Designing a minibinder for the thioesterase YbgC

The target is YbgC, an acyl-CoA thioester hydrolase from Pseudomonadota. The site combines an exposed strand edge with a neighbouring helix and loops.

Target sequence: MTLRVYYEDTDLAGIVYYANYLKFIERGRTEYVREIGLDQTKLKADQGIVFAVRRVEADYLAPAKFDDVLDVVTTLERASGARLVMRQVVERGGAVLFEALVTLVALSETGAPARLPAEIRQALS

Starting binder, 67 residues: GSSPWGTVTLYAKLVTEDGEVKEYEIKVEVPSEKDLLKAHIKAVDKLKEAAKKIPFLKSIVYEIEVS

Structure prediction before any mutation:
């Protein structure tokens, strides 16, 4: 997933607010799930299943600034039961600016853990 | 009943480049089971707002519990 940094993403000096990387990677996860064939709106409507973030571990390696073009790279590292782990990296021209390990849980309408959709398990191949 | 279904608690540890540690505990009440995802999202949004102006962040770790 590719995005450009706008002033709305930055402080007065044009440096991306550190919290906004979490927004960038959230978009990356949404696009990853779409690319493997999962329609989250349909999943919720038909099965009552949604994904919630359980844990994030992230490192800020170098700053992004206004007008930078960033690539959000998402890789599925583990999926078992109701939990999946994604590795997410934000790059500028191949240089890594930010990396995160994100643990998600599939939840039912009752808030209990739900079995991961087959598309996710199959994506690990 | 009339009681909240539960609580989402977000625990966060932020480390700055100069080694300062900032810790947050953010609680969001969950009025009913169908509000659980909204409460997760709200907890993360509160963290993002609290962290928005922290300069020179080295790392962030957060974890969410439902009780």

The binder's third strand pairs with target residues R54 to Y60, while its helix runs from the target's T110 toward A19 and K23. Nothing here has been made or tested, so all structures and binding effects are computed. Each step modifies the best design so far, and substitutions always name binder residues.

What does H40->N/Y62->N do, given that the histidine rests on the target's A52 and the tyrosine on its V53 and V56? Predicted affinity decreases sharply, and no reliable bound structure emerges. A small polar asparagine probably cannot cover the valines as a ring does, though either substitution could contribute.

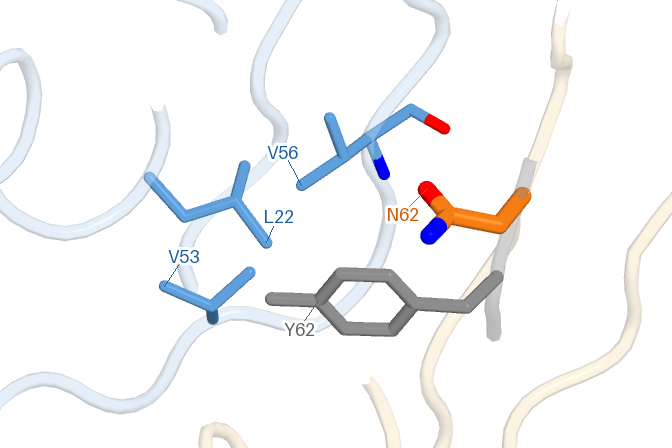
Y62->N beside target L22, V53 and V56, with the old side chain gray, the new one orange and target residues blue. In every panel, a dashed line is a polar contact in that particular model; the discussion ignores those that don't recur across predictions.

Binder E33 touches the target's T110, K58 pairs backbones with its Y60, and E63 forms a salt bridge with its R55. How does E33->R/K58->Y/E63->F fare? It is predicted to bind far more weakly, with no dependable placement. Losing the salt bridge is one plausible cause.

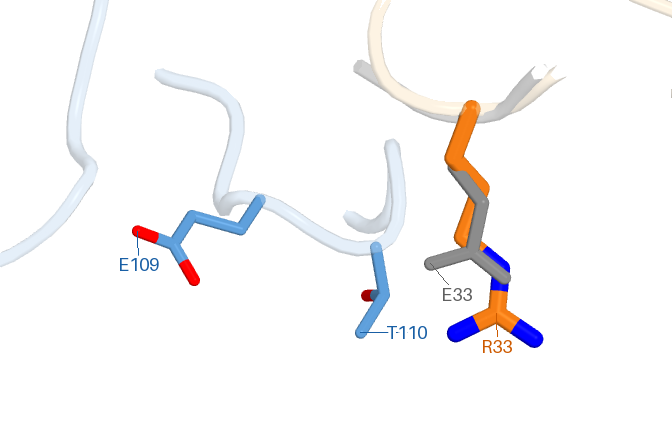
E33->R beside target E109 and T110.

What about E33->T/F56->L/K58->Y, which alters the same contacts with target T110 and Y60, plus a loop residue grazing target Y18? Computed binding goes down steeply. The binding arrangement is too uncertain to show which substitution is responsible.

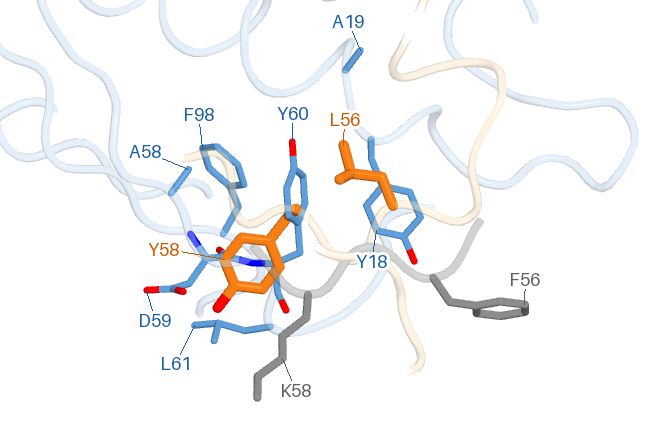
K58->Y and F56->L, overlaid on the earlier design's pose, near target Y18 and Y60.

What happens with E63->F alone, at the glutamate paired with the target's R55? This is expected to hurt badly. Phenylalanine still lies against the arginine but cannot form a salt bridge, so the negative charge appears to matter.

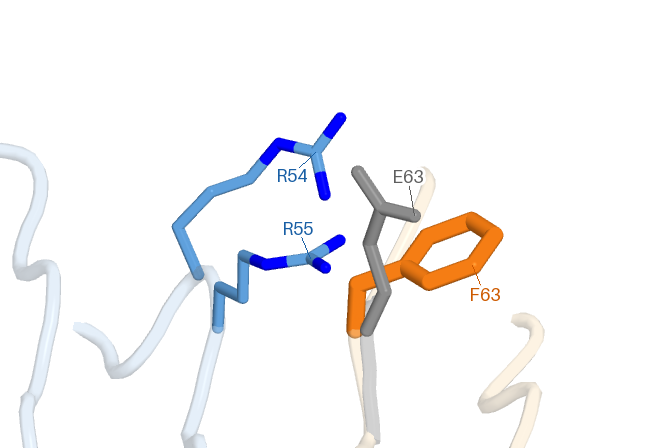
E63->F beside target R54 and R55.

In the binder's helix, A51 only brushes the target's A19. What follows from A51->L? Predicted affinity increases greatly, and this becomes the best design so far. Leucine packs against that alanine, probably filling space a methyl group left empty, and binder S59 now contacts the target's D59.

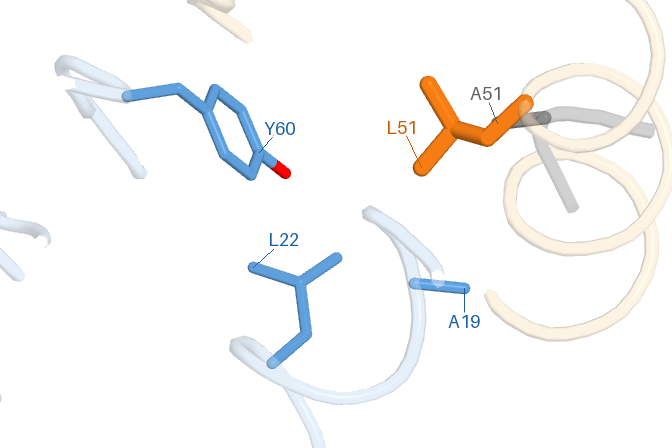
A51->L near target A19, L22 and Y60.

How does I54->W/K58->F/I64->W turn out, when the first residue grazes target Y18 and the others pair backbones with target Y60 and R54? It is predicted to diminish binding severely, leaving no trustworthy pose. The bulky rings may crowd the interface, but their effects cannot be separated.

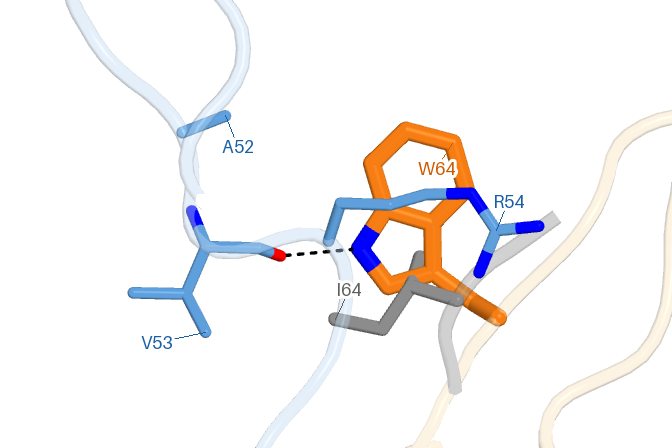
I64->W near target A52, V53 and R54.

Binder F56 and K58 now make backbone hydrogen bonds to target Y18 and Y60, and E63 holds target R55. What does F56->M/K58->Q/E63->F do? Computed binding falls a long way. Both backbone bonds survive, but the salt bridge goes, which could suffice given the result for E63->F alone.

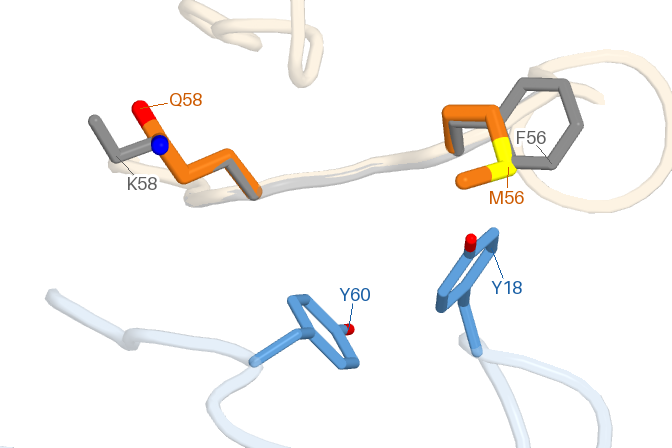
K58->Q and F56->M beside target Y18 and Y60.

What comes of L36->V/H40->N, at helix residues resting on the target's G111 and A52? Predicted affinity is essentially unchanged, and the pair is not kept. Valine still reaches the glycine, and asparagine hydrogen-bonds to the backbone of target V53. This tolerance points to Y62->N as the likelier problem in the first step.

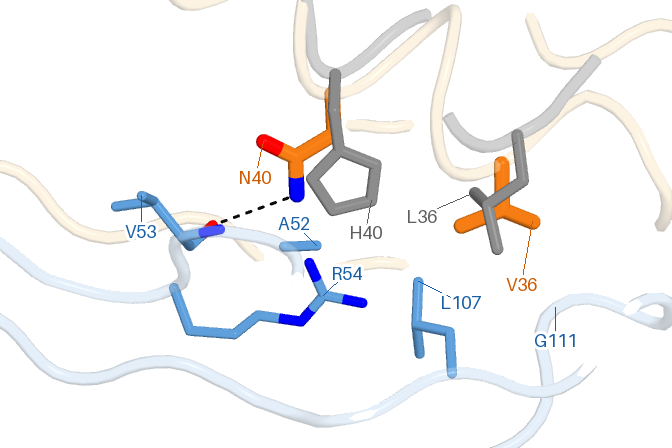
H40->N and L36->V near target A52, V53 and G111.

Binder E17 hardly reaches the target's Y60, while F56 bonds through its backbone to the target's Y18. What is the effect of E17->R/F56->N? The pair is predicted to boost binding and is carried forward. Asparagine keeps the backbone bond, and arginine adds a hydrogen bond to the backbone of target Y60. Its long reach may explain the gain, though neither substitution is tried alone.

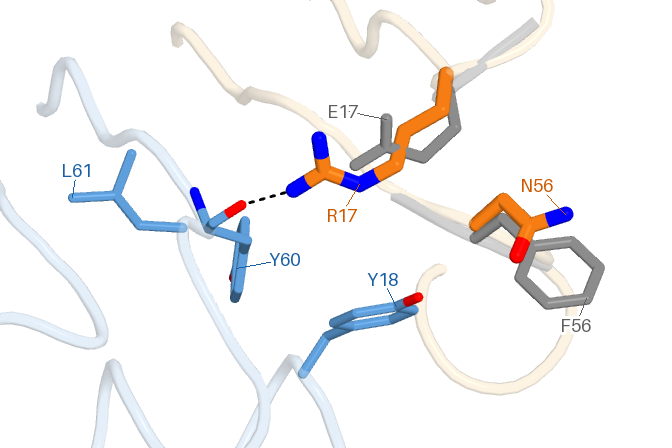
E17->R and F56->N near target Y18, Y60 and L61.

What does P55->K do to a loop position that skims the target's Y18? Computed binding stays about level, so proline remains. Lysine makes equally little contact, suggesting this side chain contributes little.

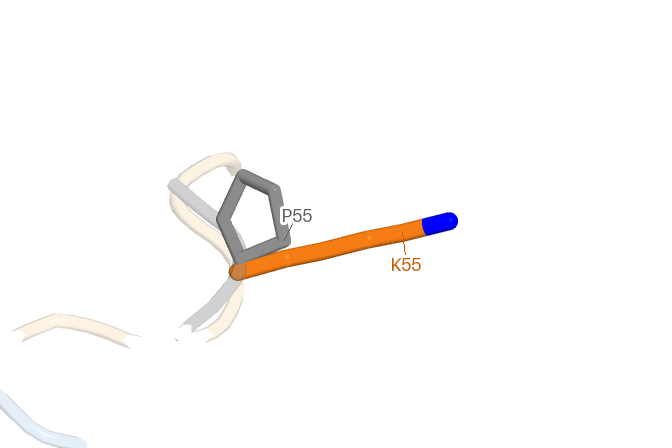
P55->K, with no target residue close enough to draw.

Binder L57 packs against target Y18 and Y60 and bonds through its backbone to the former, while S59 touches target D59. How does L57->F/S59->A fare? Predicted affinity decreases markedly. Phenylalanine still meets both tyrosines, but binder residues 56 and 57 lose their backbone bonds to target Y18, and alanine makes only faint contact. The larger ring may displace the loop.

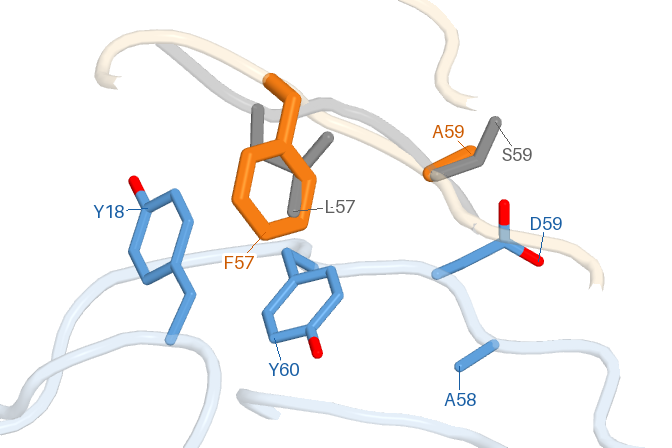
L57->F and S59->A near target Y18, D59 and Y60.

What about R17->L/N56->Y, at the residues hydrogen-bonded to target Y60 and Y18? It is expected to hurt. Leucine has no lasting contact, and tyrosine only grazes target Y18. Losing both hydrogen bonds is the likely cost.

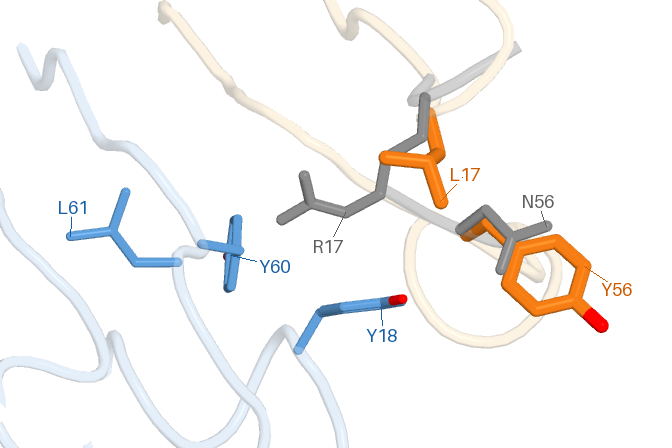
N56->Y and R17->L near target Y18, Y60 and L61.

Binder E33 touches target T110, K52 has no persistent partner, and Y62 covers target V53 and V56. What does E33->P/K52->Y/Y62->F bring? The variant is predicted to bind more tightly and becomes the best design so far. Proline and phenylalanine preserve the old contacts, while the new tyrosine packs against target Y17 and A19 and hydrogen-bonds to target N20 and K23. A ring with a polar tip plausibly suits this mixed patch, though the gain belongs to the three substitutions together.

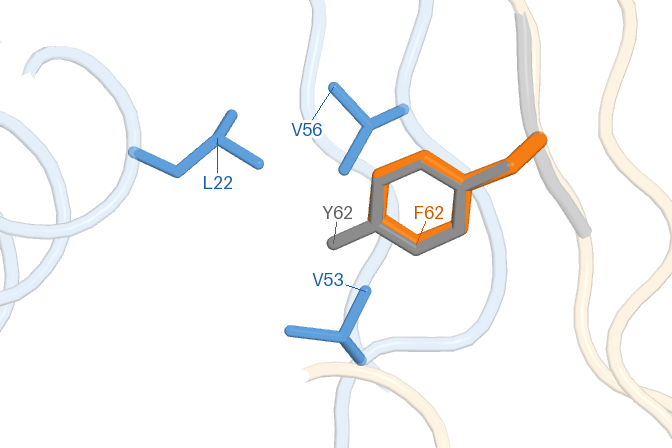
Y62->F beside target L22, V53 and V56.

How does L57->W/I64->L perform, altering the leucine against target Y18 and Y60 and the isoleucine bonded to target R54? Computed binding goes down. The new leucine keeps those bonds and touches target V53, but tryptophan loses contact with target Y60, and the loop's backbone bonds to target Y18 vanish. Again, a ring seems too large at binder position 57.

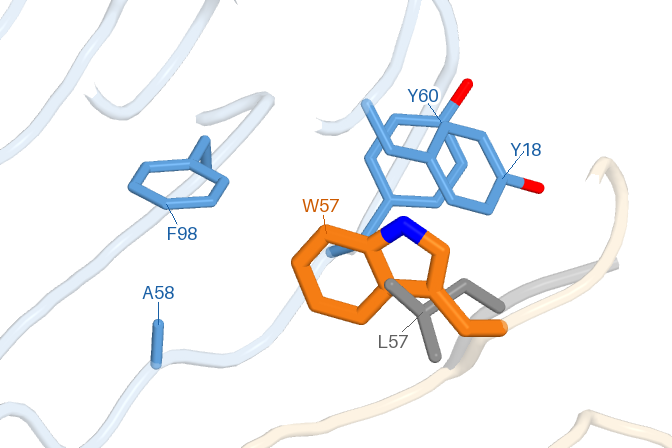
L57->W near target Y18, A58, Y60 and F98.

Binder L36 rests on target L107 and G111, Y52 spans the patch around target N20, and S59 touches target D59. What results from L36->P/Y52->M/S59->K? Predicted affinity decreases. Methionine keeps only the contact with target Y17, proline loses target L107, and lysine scarcely engages. The missing tyrosine hydrogen bonds may matter, and proline could also distort the helix.

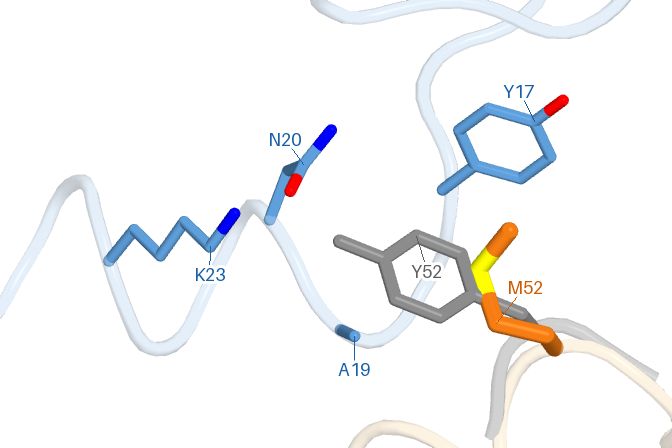
Y52->M near target Y17, A19, N20 and K23.

What does H40->L/L57->F do, where histidine meets target A52 and leucine meets target Y18 and Y60? It is predicted to diminish binding. The new leucine makes only glancing contact. Phenylalanine retains the packing, but the loop's backbone bonds to target Y18 disappear again, although binder N56 forms another hydrogen bond to it. Both substitutions may share the cost.

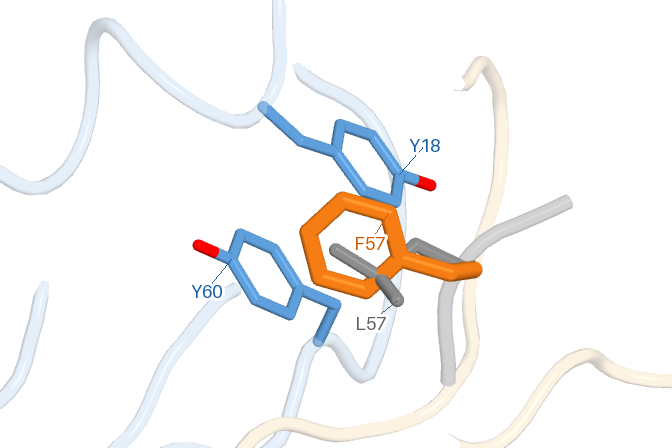
L57->F beside target Y18 and Y60.

Binder K34 skims target E109, L36 lies on target L107 and G111, and F62 covers target V53 and V56. What happens with K34->L/L36->D/F62->Q? Computed binding drops drastically, and no convincing complex forms. Putting charged or polar groups on two nonpolar patches is the probable reason.

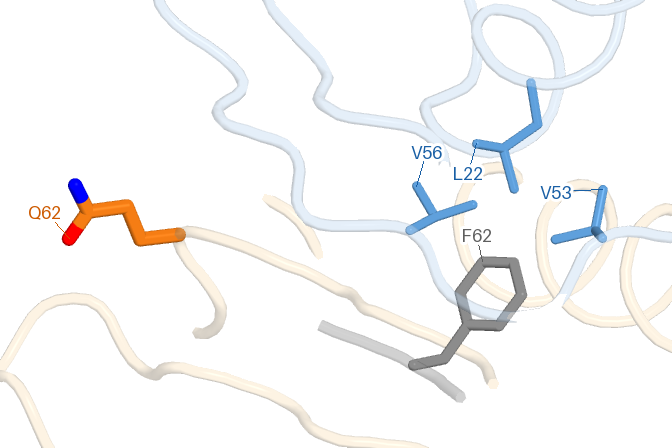
F62->Q, overlaid on the earlier design's pose, near target L22, V53 and V56.

And N56->M/F62->S, at the residue bonded to target Y18 and the ring over target V53 and V56? The variant is predicted to bind much more weakly. Methionine trades the backbone bond for packing against target Y17 and Y18, while serine holds no steady contact. As with asparagine and glutamine, a polar group seems unable to replace the ring.

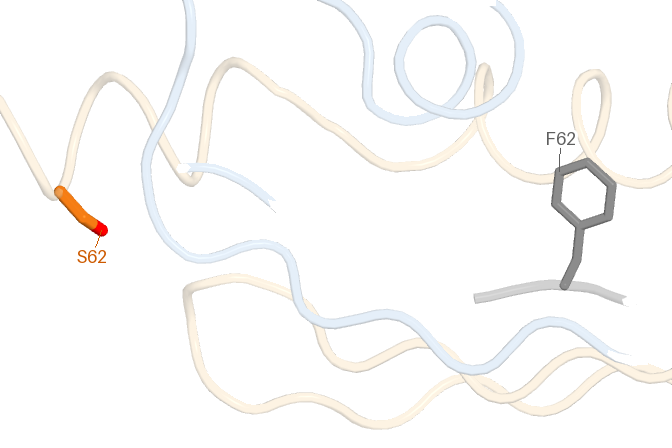
F62->S, with the old binder overlaid on the new pose and no target residue close enough to draw.

What does I54->V change, at a loop residue just brushing the target's Y18? Predicted affinity hardly moves, and isoleucine stays. Valine touches just as lightly, so the missing carbon probably did little.

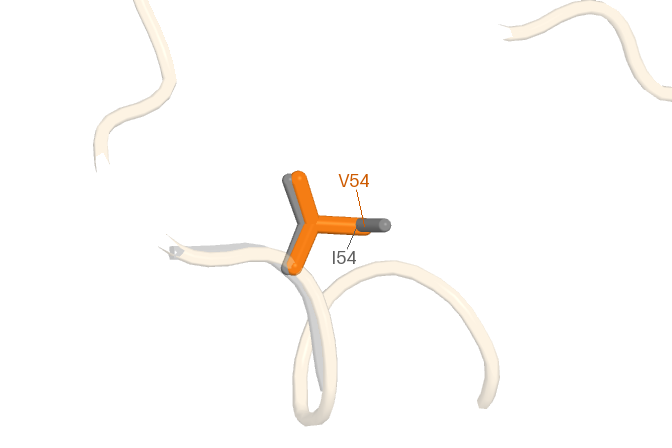
I54->V, with no target residue close enough to draw.

The best design overall carries E17->R/E33->P/A51->L/K52->Y/F56->N/Y62->F. It is predicted to bind far more tightly than the start, with a confidently modelled interface.

Final sequence: GSSPWGTVTLYAKLVTRDGEVKEYEIKVEVPSPKDLLKAHIKAVDKLKEALYKIPNLKSIVFEIEVS

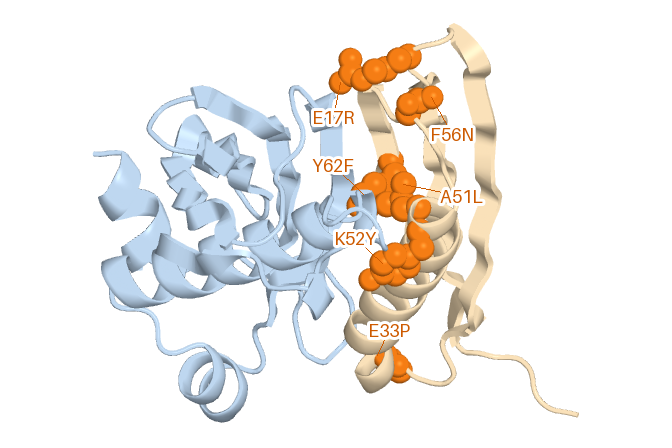
The final complex, with the target pale blue, the binder pale orange and side chains that differ from the start as orange spheres.

The predictions favor a binder that pairs its strand with target R54 to Y60, placing an aromatic ring at binder position 62 over target V53 and V56 and a glutamate at 63 beside target R54 and R55. In the binder's helix, they favor leucine at 51 against target A19, tyrosine at 52 reaching target N20 and K23, and a nonpolar side chain at 36 near target G111. Leucine at binder position 57 suits target Y18 and Y60, with asparagine at 56 and arginine at 17 supporting the hydrogen bonds there.

They argue against phenylalanine at binder position 63, small or amide side chains at 62, and rings at 57. Apart from the preferences at 51 and 63, these lessons come from grouped substitutions and are less certain.